# Designing a minibinder against mitochondrial Hsp10

The target is the mitochondrial 10 kDa heat shock protein, the co-chaperonin of Hsp60. The site combines loops with neighbouring strands, and the 94-residue binder meets it with two helices.

Target sequence: MAKAFRKFLPMFDRVLVERFSAETVTKGGIMIPEKSQGKVLQATVVAVGPGTTNKNGAVTPVSVTVGEKVLLPEYGGTKVVLDDKDYFLFRDADILGKYVE

Starting binder: SDDDENDERILEESIQKFAGEFRIGLRILQEELADILELARNPSGGGRRELRQALQLFAIQARLFLEHMRRQLRAMIRLLRRIIRAARRRRRRQ

A model of the two together, with the target as the first chain:
Amino acid sequence: MAKAFRKFLPMFDRVLVERFSAETVTKGGIMIPEKSQGKVLQATVVAVGPGTTNKNGAVTPVSVTVGEKVLLPEYGGTKVVLDDKDYFLFRDADILGKYVE
Amino acid sequence: SDDDENDERILEESIQKFAGEFRIGLRILQEELADILELARNPSGGGRRELRQALQLFAIQARLFLEHMRRQLRAMIRLLRRIIRAARRRRRRQ
Repeated sequence: MAKAFRKFLPMFDRVLVERFSAETVTKGGIMIPEKSQGKVLQATVVAVGPGTTNKNGAVTPVSVTVGEKVLLPEYGGTKVVLDDKDYFLFRDADILGKYVE
Repeated sequence: SDDDENDERILEESIQKFAGEFRIGLRILQEELADILELARNPSGGGRRELRQALQLFAIQARLFLEHMRRQLRAMIRLLRRIIRAARRRRRRQ
């Protein structure tokens, strides 16, 4: 039986991200209930859309690339489950910033 | 006039943008449907879960596609109405 799974391609200016794990808090040996933890706003880009076409006919690519670390807004995004993992879709323009290293 | 010619040029550019983005978005949806059909024909050990996730993804992407294309179409209709109104004003002056 052949299993064919294609790489996810977000629409237009959308970016798929994976939020950072909250493991750092639990590594200190303290068990913290999930609803007591603040939302993790750091994420890694895992897929990018093709961008949008502006009125000049030119393509405006998304501002981030796969593998980059980004800061997300506190609200927004659309949850997507892929291979039993939670991912989030955000508009490129709604991403607050990139971590440079 | 210069404004009327500019509006018509912008409309032409908007039509090309619409067609290009429609084609790209439709291709993405077609690929996702192909994946859904393959999962439905050849279920793996987690096949029901995988199919459900693929259907959810398709629904999200289809909504984004339709909303984006609807916004583009509304903008084009507003521009077309402006062009028609300008043409009507020119006819009345003659």

The target offers a largely hydrophobic loop from Phe8 to Phe12, a polar stretch around Thr53, and a strand running from Thr78 toward the acidic Asp83 and Asp84. All structures and effects on binding here are computed, not measured. Each mutant is made from the working design, the best so far, and compared with it. Swaps always refer to the binder.

## Q61W

Q: Is Q61W favourable or unfavourable for predicted binding?

A: Strongly unfavourable. In helix 2, Gln61 rests against target Phe8, Pro10 and Met11 and hydrogen-bonds to the backbone of Leu9 and Met11. The mutant has no reliable pose, plausibly because bulky tryptophan cannot reproduce those bonds.

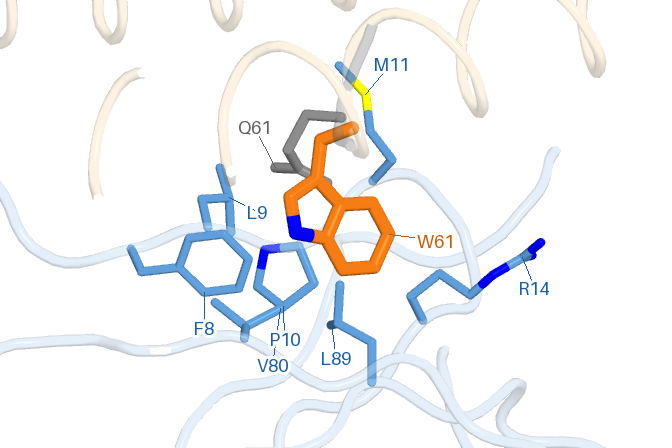
Q61W overlaid on the earlier pose near Phe8 to Met11, with the old side chain gray, the new one orange and target residues blue. The close-ups each come from a single predicted structure, whose polar contacts are dashed; the description keeps to bonds found in a majority of the models.

## E21L/G25M

Q: Which way does modelled affinity move with E21L/G25M?

A: Sharply downward. In helix 1, Glu21 touches target Phe12 and bonds to the Thr53 backbone, while Gly25 grazes Met11 and Phe12. Leucine forfeits the bond and methionine may crowd the loop; either could explain the uncertain docking.

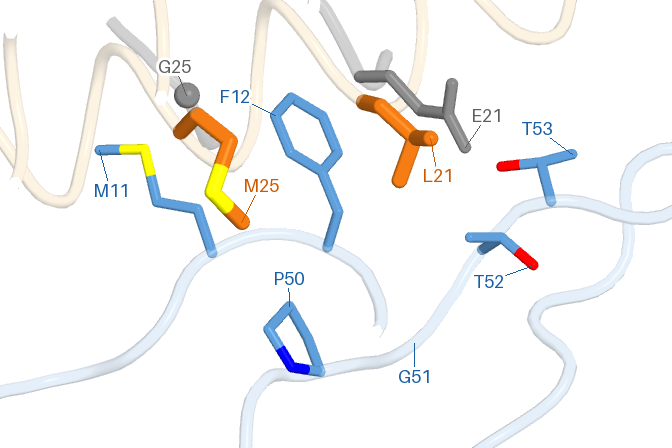
E21L/G25M beside target Met11, Phe12 and Thr53.

## Q53D

Q: Should we expect Q53D to leave binding intact, or change it?

A: Change it for the better, the prediction says, so this becomes the working design. Binder Asp53 keeps glutamine's bond to the target's Asp83 backbone, loses the one to Asp84 and gains contact with Leu82. Binder Gln56 now bonds to the Val81 backbone, and Glu13 pairs with target Lys55. An acid beside acids is surprising; perhaps the shorter side chain lets helix 2 settle against the strand.

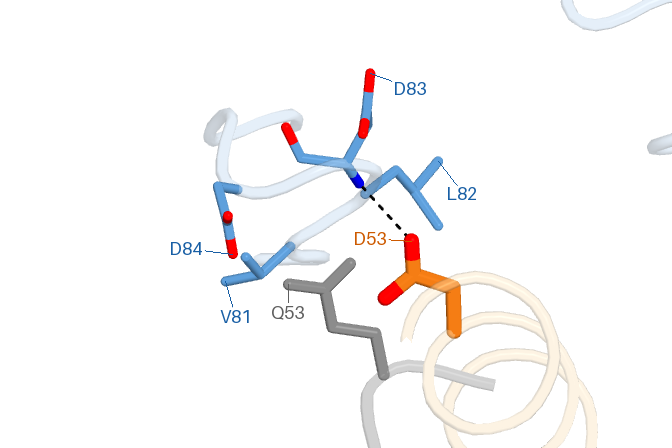
Q53D with target Val81 to Asp84.

## M69G

Q: Is M69G predicted to be affinity-enhancing, affinity-reducing or neutral?

A: Neutral, and we leave it behind. Binder Met69 only brushes target Phe12, so glycine has little to lose, although Phe65 also slips off that ring.

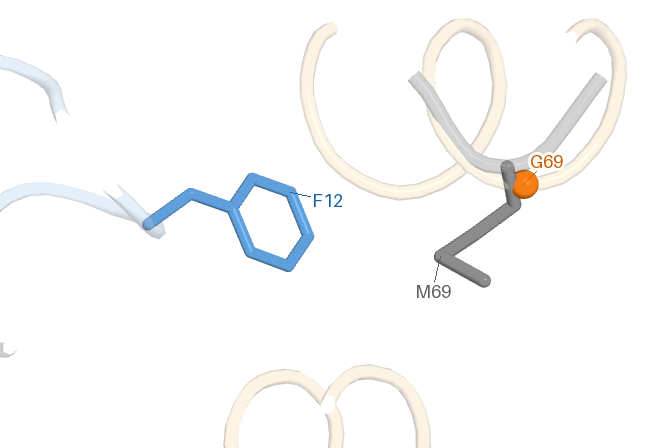
M69G near target Phe12.

## D53S/Q61I

Q: Does D53S/Q61I favour predicted binding?

A: No, it is heavily unfavourable, with no dependable pose. Serine may not reach target Leu82 and Asp83 as aspartate does, and isoleucine's side chain cannot hydrogen-bond to the loop. We cannot separate their effects.

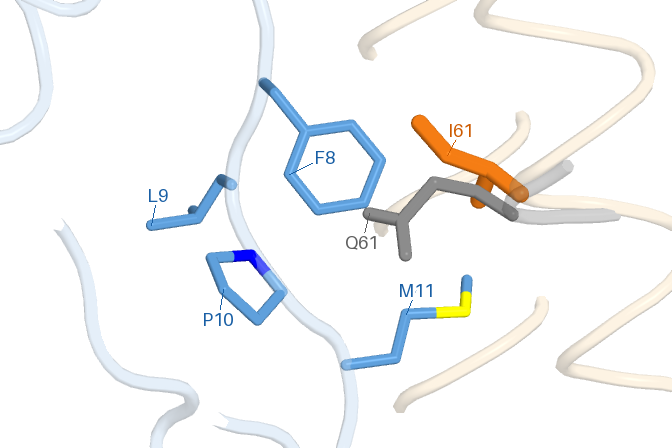
Q61I facing target Phe8 to Met11.

## I28F/L57T

Q: Where does I28F/L57T take computed affinity?

A: Far downward. Binder Ile28 lies against target Leu9 and Met11, and Leu57 against Phe8 and Leu82. One hydrophobic side chain grows while the other becomes smaller and polar, and either might account for the unresolved pose.

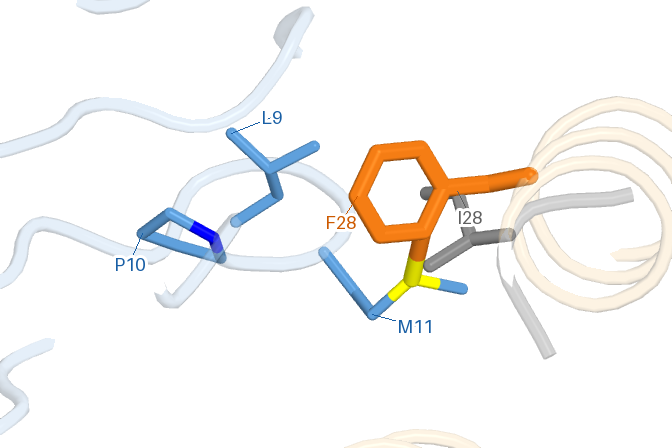
I28F beside target Leu9, Pro10 and Met11.

## Q61L

Q: Should we expect binding to survive Q61L unchanged?

A: No, it is predicted to be much worse, with no convincing placement. Leucine is close to glutamine in size, which suggests that the target's Leu9 and Met11 backbone needs a polar partner.

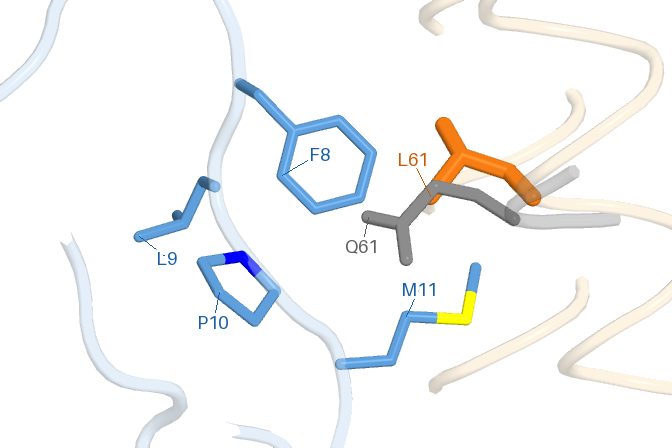
Q61L facing target Phe8 to Met11.

## L29Y

Q: How do we classify L29Y by modelled affinity?

A: Strongly affinity-reducing. Leu29, in helix 1, sits against target Met11. The mutant finds no trustworthy pose, perhaps because tyrosine's long ring does not fit there.

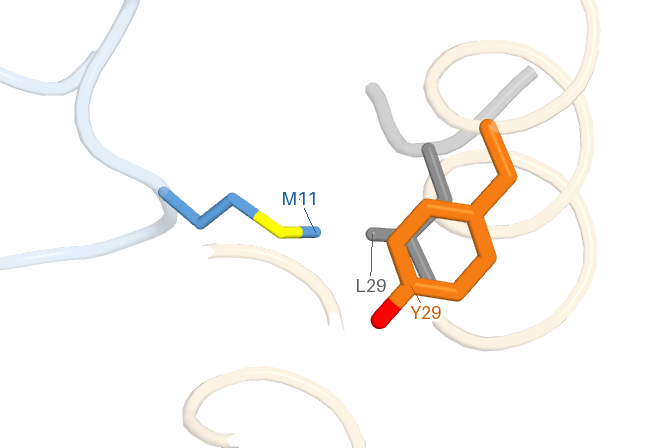
L29Y next to target Met11.

## D35V/L64F

Q: Is D35V/L64F favourable or unfavourable in the model?

A: Favourable, and both swaps join the working design. Binder Leu64 rests only on target Arg14, whereas phenylalanine also reaches Met11, Thr78 and Leu89. Val35 gives up aspartate's faint contact with target Lys7. The broad ring filling a largely nonpolar patch is the likelier cause, though it is not tested alone.

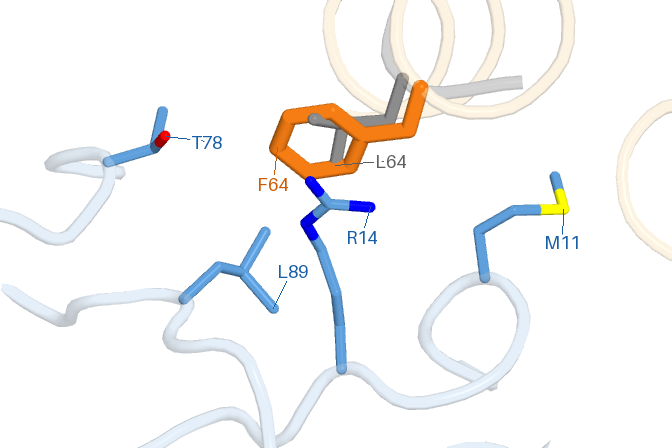
L64F among target Met11, Arg14, Thr78 and Leu89.

## E21N/I24M

Q: In which direction does E21N/I24M move predicted affinity?

A: Upward, and we carry both forward. Binder Asn21 keeps glutamate's contacts and adds a bond to the target's Thr53 side chain. Where Ile24 hardly reaches the target, flexible methionine settles against Phe12, Pro50 and Thr52. Both may contribute.

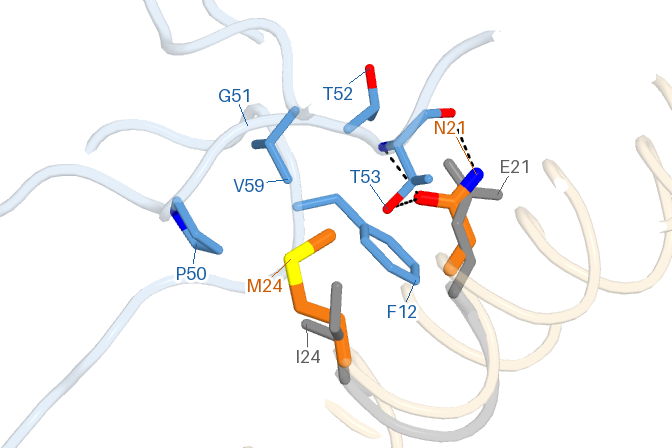
E21N/I24M with target Phe12, Pro50, Thr52 and Thr53.

## G25V/I60T

Q: Should we expect G25V/I60T to alter binding?

A: Yes, much for the worse in the model, leaving no credible pose. Valine adds branched bulk near target Met11 and Phe12, while threonine shrinks the nonpolar surface that binder Ile60 offers Thr78. Either could be responsible.

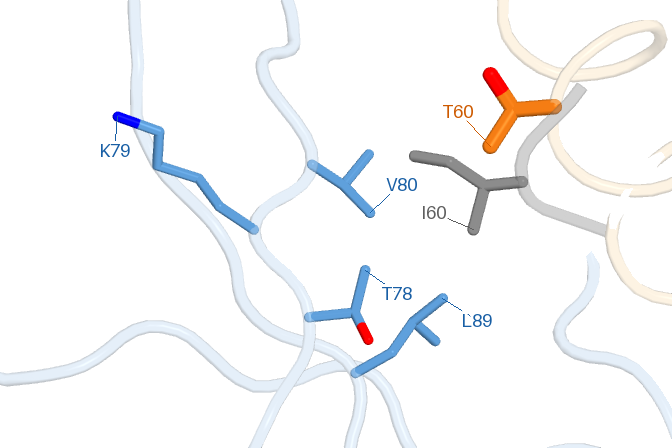
I60T near target Thr78, Val80 and Leu89.

## E13F/F65V

Q: Does E13F/F65V enhance computed affinity, reduce it, or neither?

A: It reduces it. Binder Phe13 leans on target Lys55, which glutamate by now only skims, and Val65 still touches Met11 and Phe12. Valine probably covers them less fully than phenylalanine, but the contacts do not settle the cause.

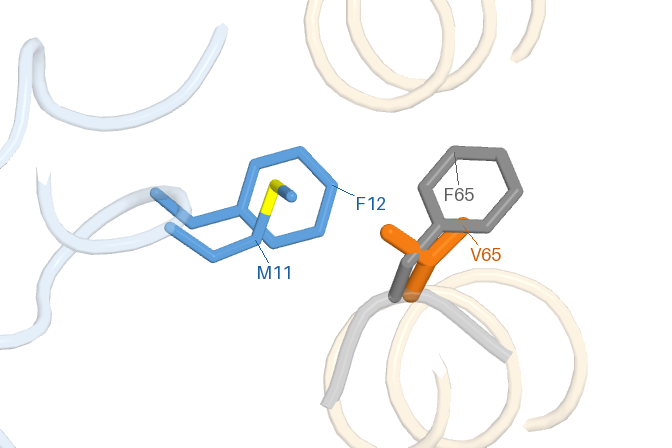
F65V against target Met11 and Phe12.

## S44G/H68E

Q: Is S44G/H68E favourable for predicted binding, or unfavourable?

A: Neither; it looks neutral and is not kept. Binder loop position 44 makes no lasting contact either way, and Glu68 touches target Phe12 as histidine does. Binder Asn21 loses its bond to the Thr53 side chain, but a like-charge approach between binder Arg71 and target Arg91 also disappears, perhaps compensating.

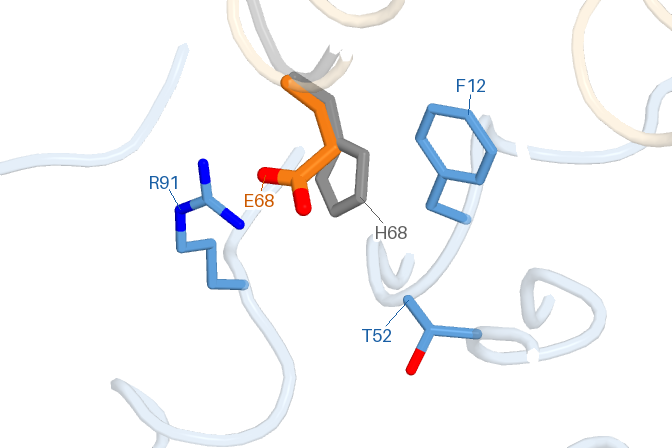
H68E near target Phe12, Thr52 and Arg91.

## N21F/G25Q

Q: Which way does computed affinity go with N21F/G25Q?

A: Steeply downward. Binder Phe21 spreads over target Phe12, Thr52, Thr53 and Val59, and Gln25 bonds to the Phe12 backbone. However, asparagine's bonds to Thr53 vanish, and binder Met24 leaves Phe12 and Thr52. The new contacts seem to displace better ones.

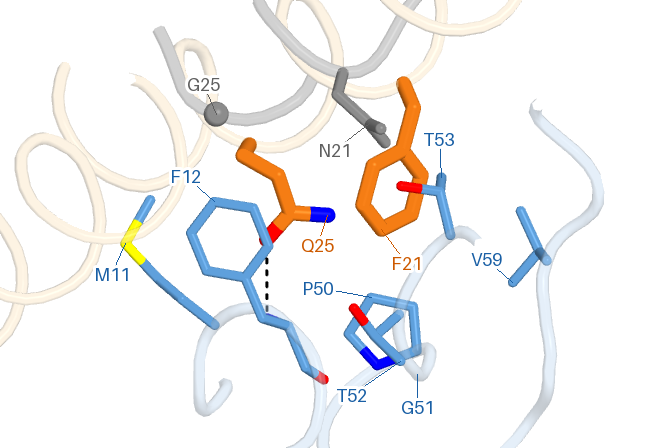
N21F/G25Q near target Phe12, Thr52 and Thr53, with the old binder overlaid on the new pose.

## E13Q

Q: Should we expect E13Q to leave binding intact?

A: Yes, the prediction hardly moves, and we keep Glu13. Either side chain merely skims target Lys55, so the charge apparently matters little here.

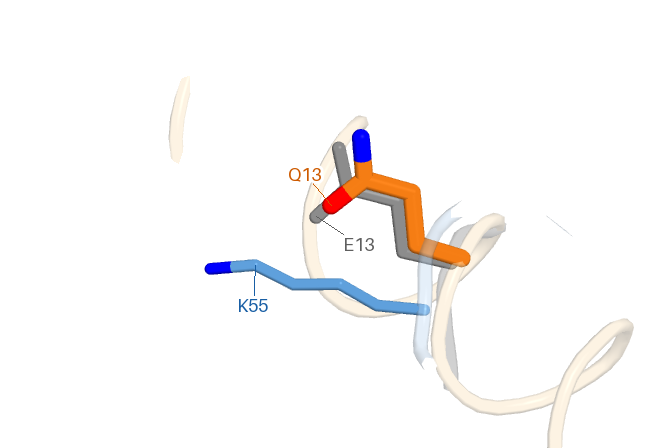
E13Q beside target Lys55.

## I28V/Q61T

Q: Which class does the model give I28V/Q61T?

A: Strongly affinity-reducing, with docking uncertain. Valine trims binder Ile28, which touches target Leu9, Met11 and Pro50. Threonine is polar but probably too short to replace Gln61's backbone bonds. The blame may be shared.

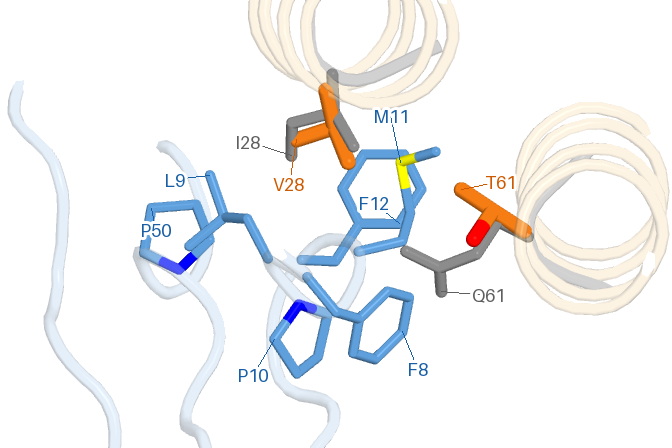
I28V/Q61T with target Phe8 to Phe12 and Pro50.

## K17G

Q: Does K17G help or hurt predicted binding?

A: Neither, so Lys17 stays. This helix 1 lysine rests on target Asn54, which glycine scarcely reaches, suggesting that the contact is dispensable.

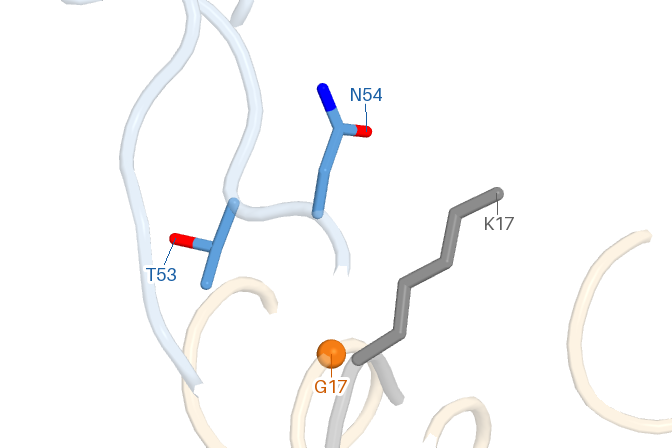
K17G near target Thr53 and Asn54.

## A40I/Q61N

Q: Where does modelled affinity move with A40I/Q61N?

A: Nowhere much, and the working design stands. Binder position 40 stays clear of the target. Asn61 loses the Pro10 contact but keeps the backbone bonds to Leu9 and Met11. It is the only replacement tried here that retains an amide, and the only one tolerated, which points to those bonds as the requirement.

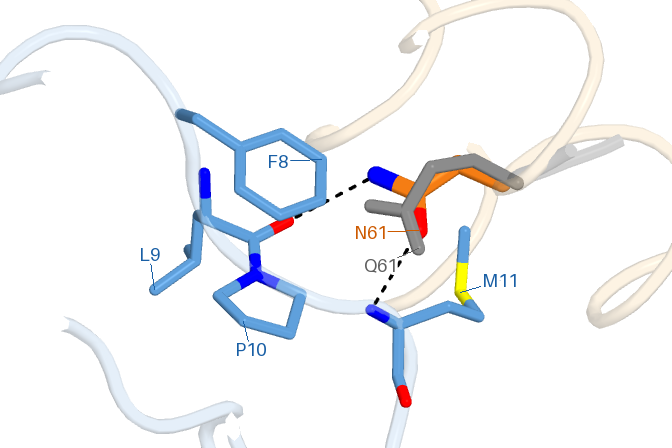
Q61N facing target Phe8 to Met11.

## G25I/F64D

Q: Should we expect G25I/F64D to preserve binding or change it?

A: Change it greatly for the worse, by prediction, with no secure pose. Aspartate could in principle pair with target Arg14, but it replaces the ring covering Met11, Thr78 and Leu89 with a charge. Isoleucine may also crowd the loop beside binder position 25, so the cause is ambiguous.

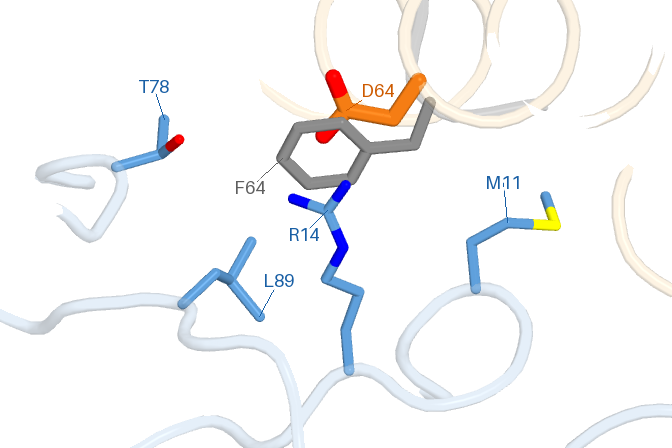
F64D overlaid on the earlier pose among target Met11, Arg14, Thr78 and Leu89.

## What this target wants

The best design overall carries E21N/I24M/D35V/Q53D/L64F. It has a confidently modelled interface and is predicted to bind far better than the start.

Final binder: SDDDENDERILEESIQKFAGNFRMGLRILQEELAVILELARNPSGGGRRELRDALQLFAIQARFFLEHMRRQLRAMIRLLRRIIRAARRRRRRQ

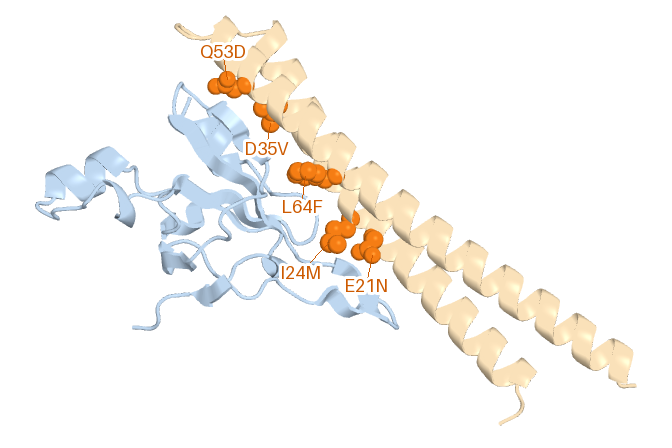
The final complex, with the target pale blue, the binder pale orange and side chains changed from the start as orange spheres.

The predictions favour an amide at binder position 61, glutamine or asparagine, bonding to the target's Leu9 and Met11 backbone. Around it they favour hydrophobic cover for the loop and adjoining strands, from binder Met24, Ile28, Leu29, Leu57, Ile60, Phe64 and Phe65. On the flanks they favour short polar side chains: Asn21 at target Thr53, and Asp53 at the Asp83 backbone. Binder positions 13, 17, 40, 44, 68 and 69 tolerate at least one swap each.

The predictions argue against nonpolar residues at binder positions 21 and 61, tyrosine at 29, and anything larger than glycine at 25. The advice on 21 and 25, like that on most of the hydrophobic positions, rests on paired swaps and is less certain.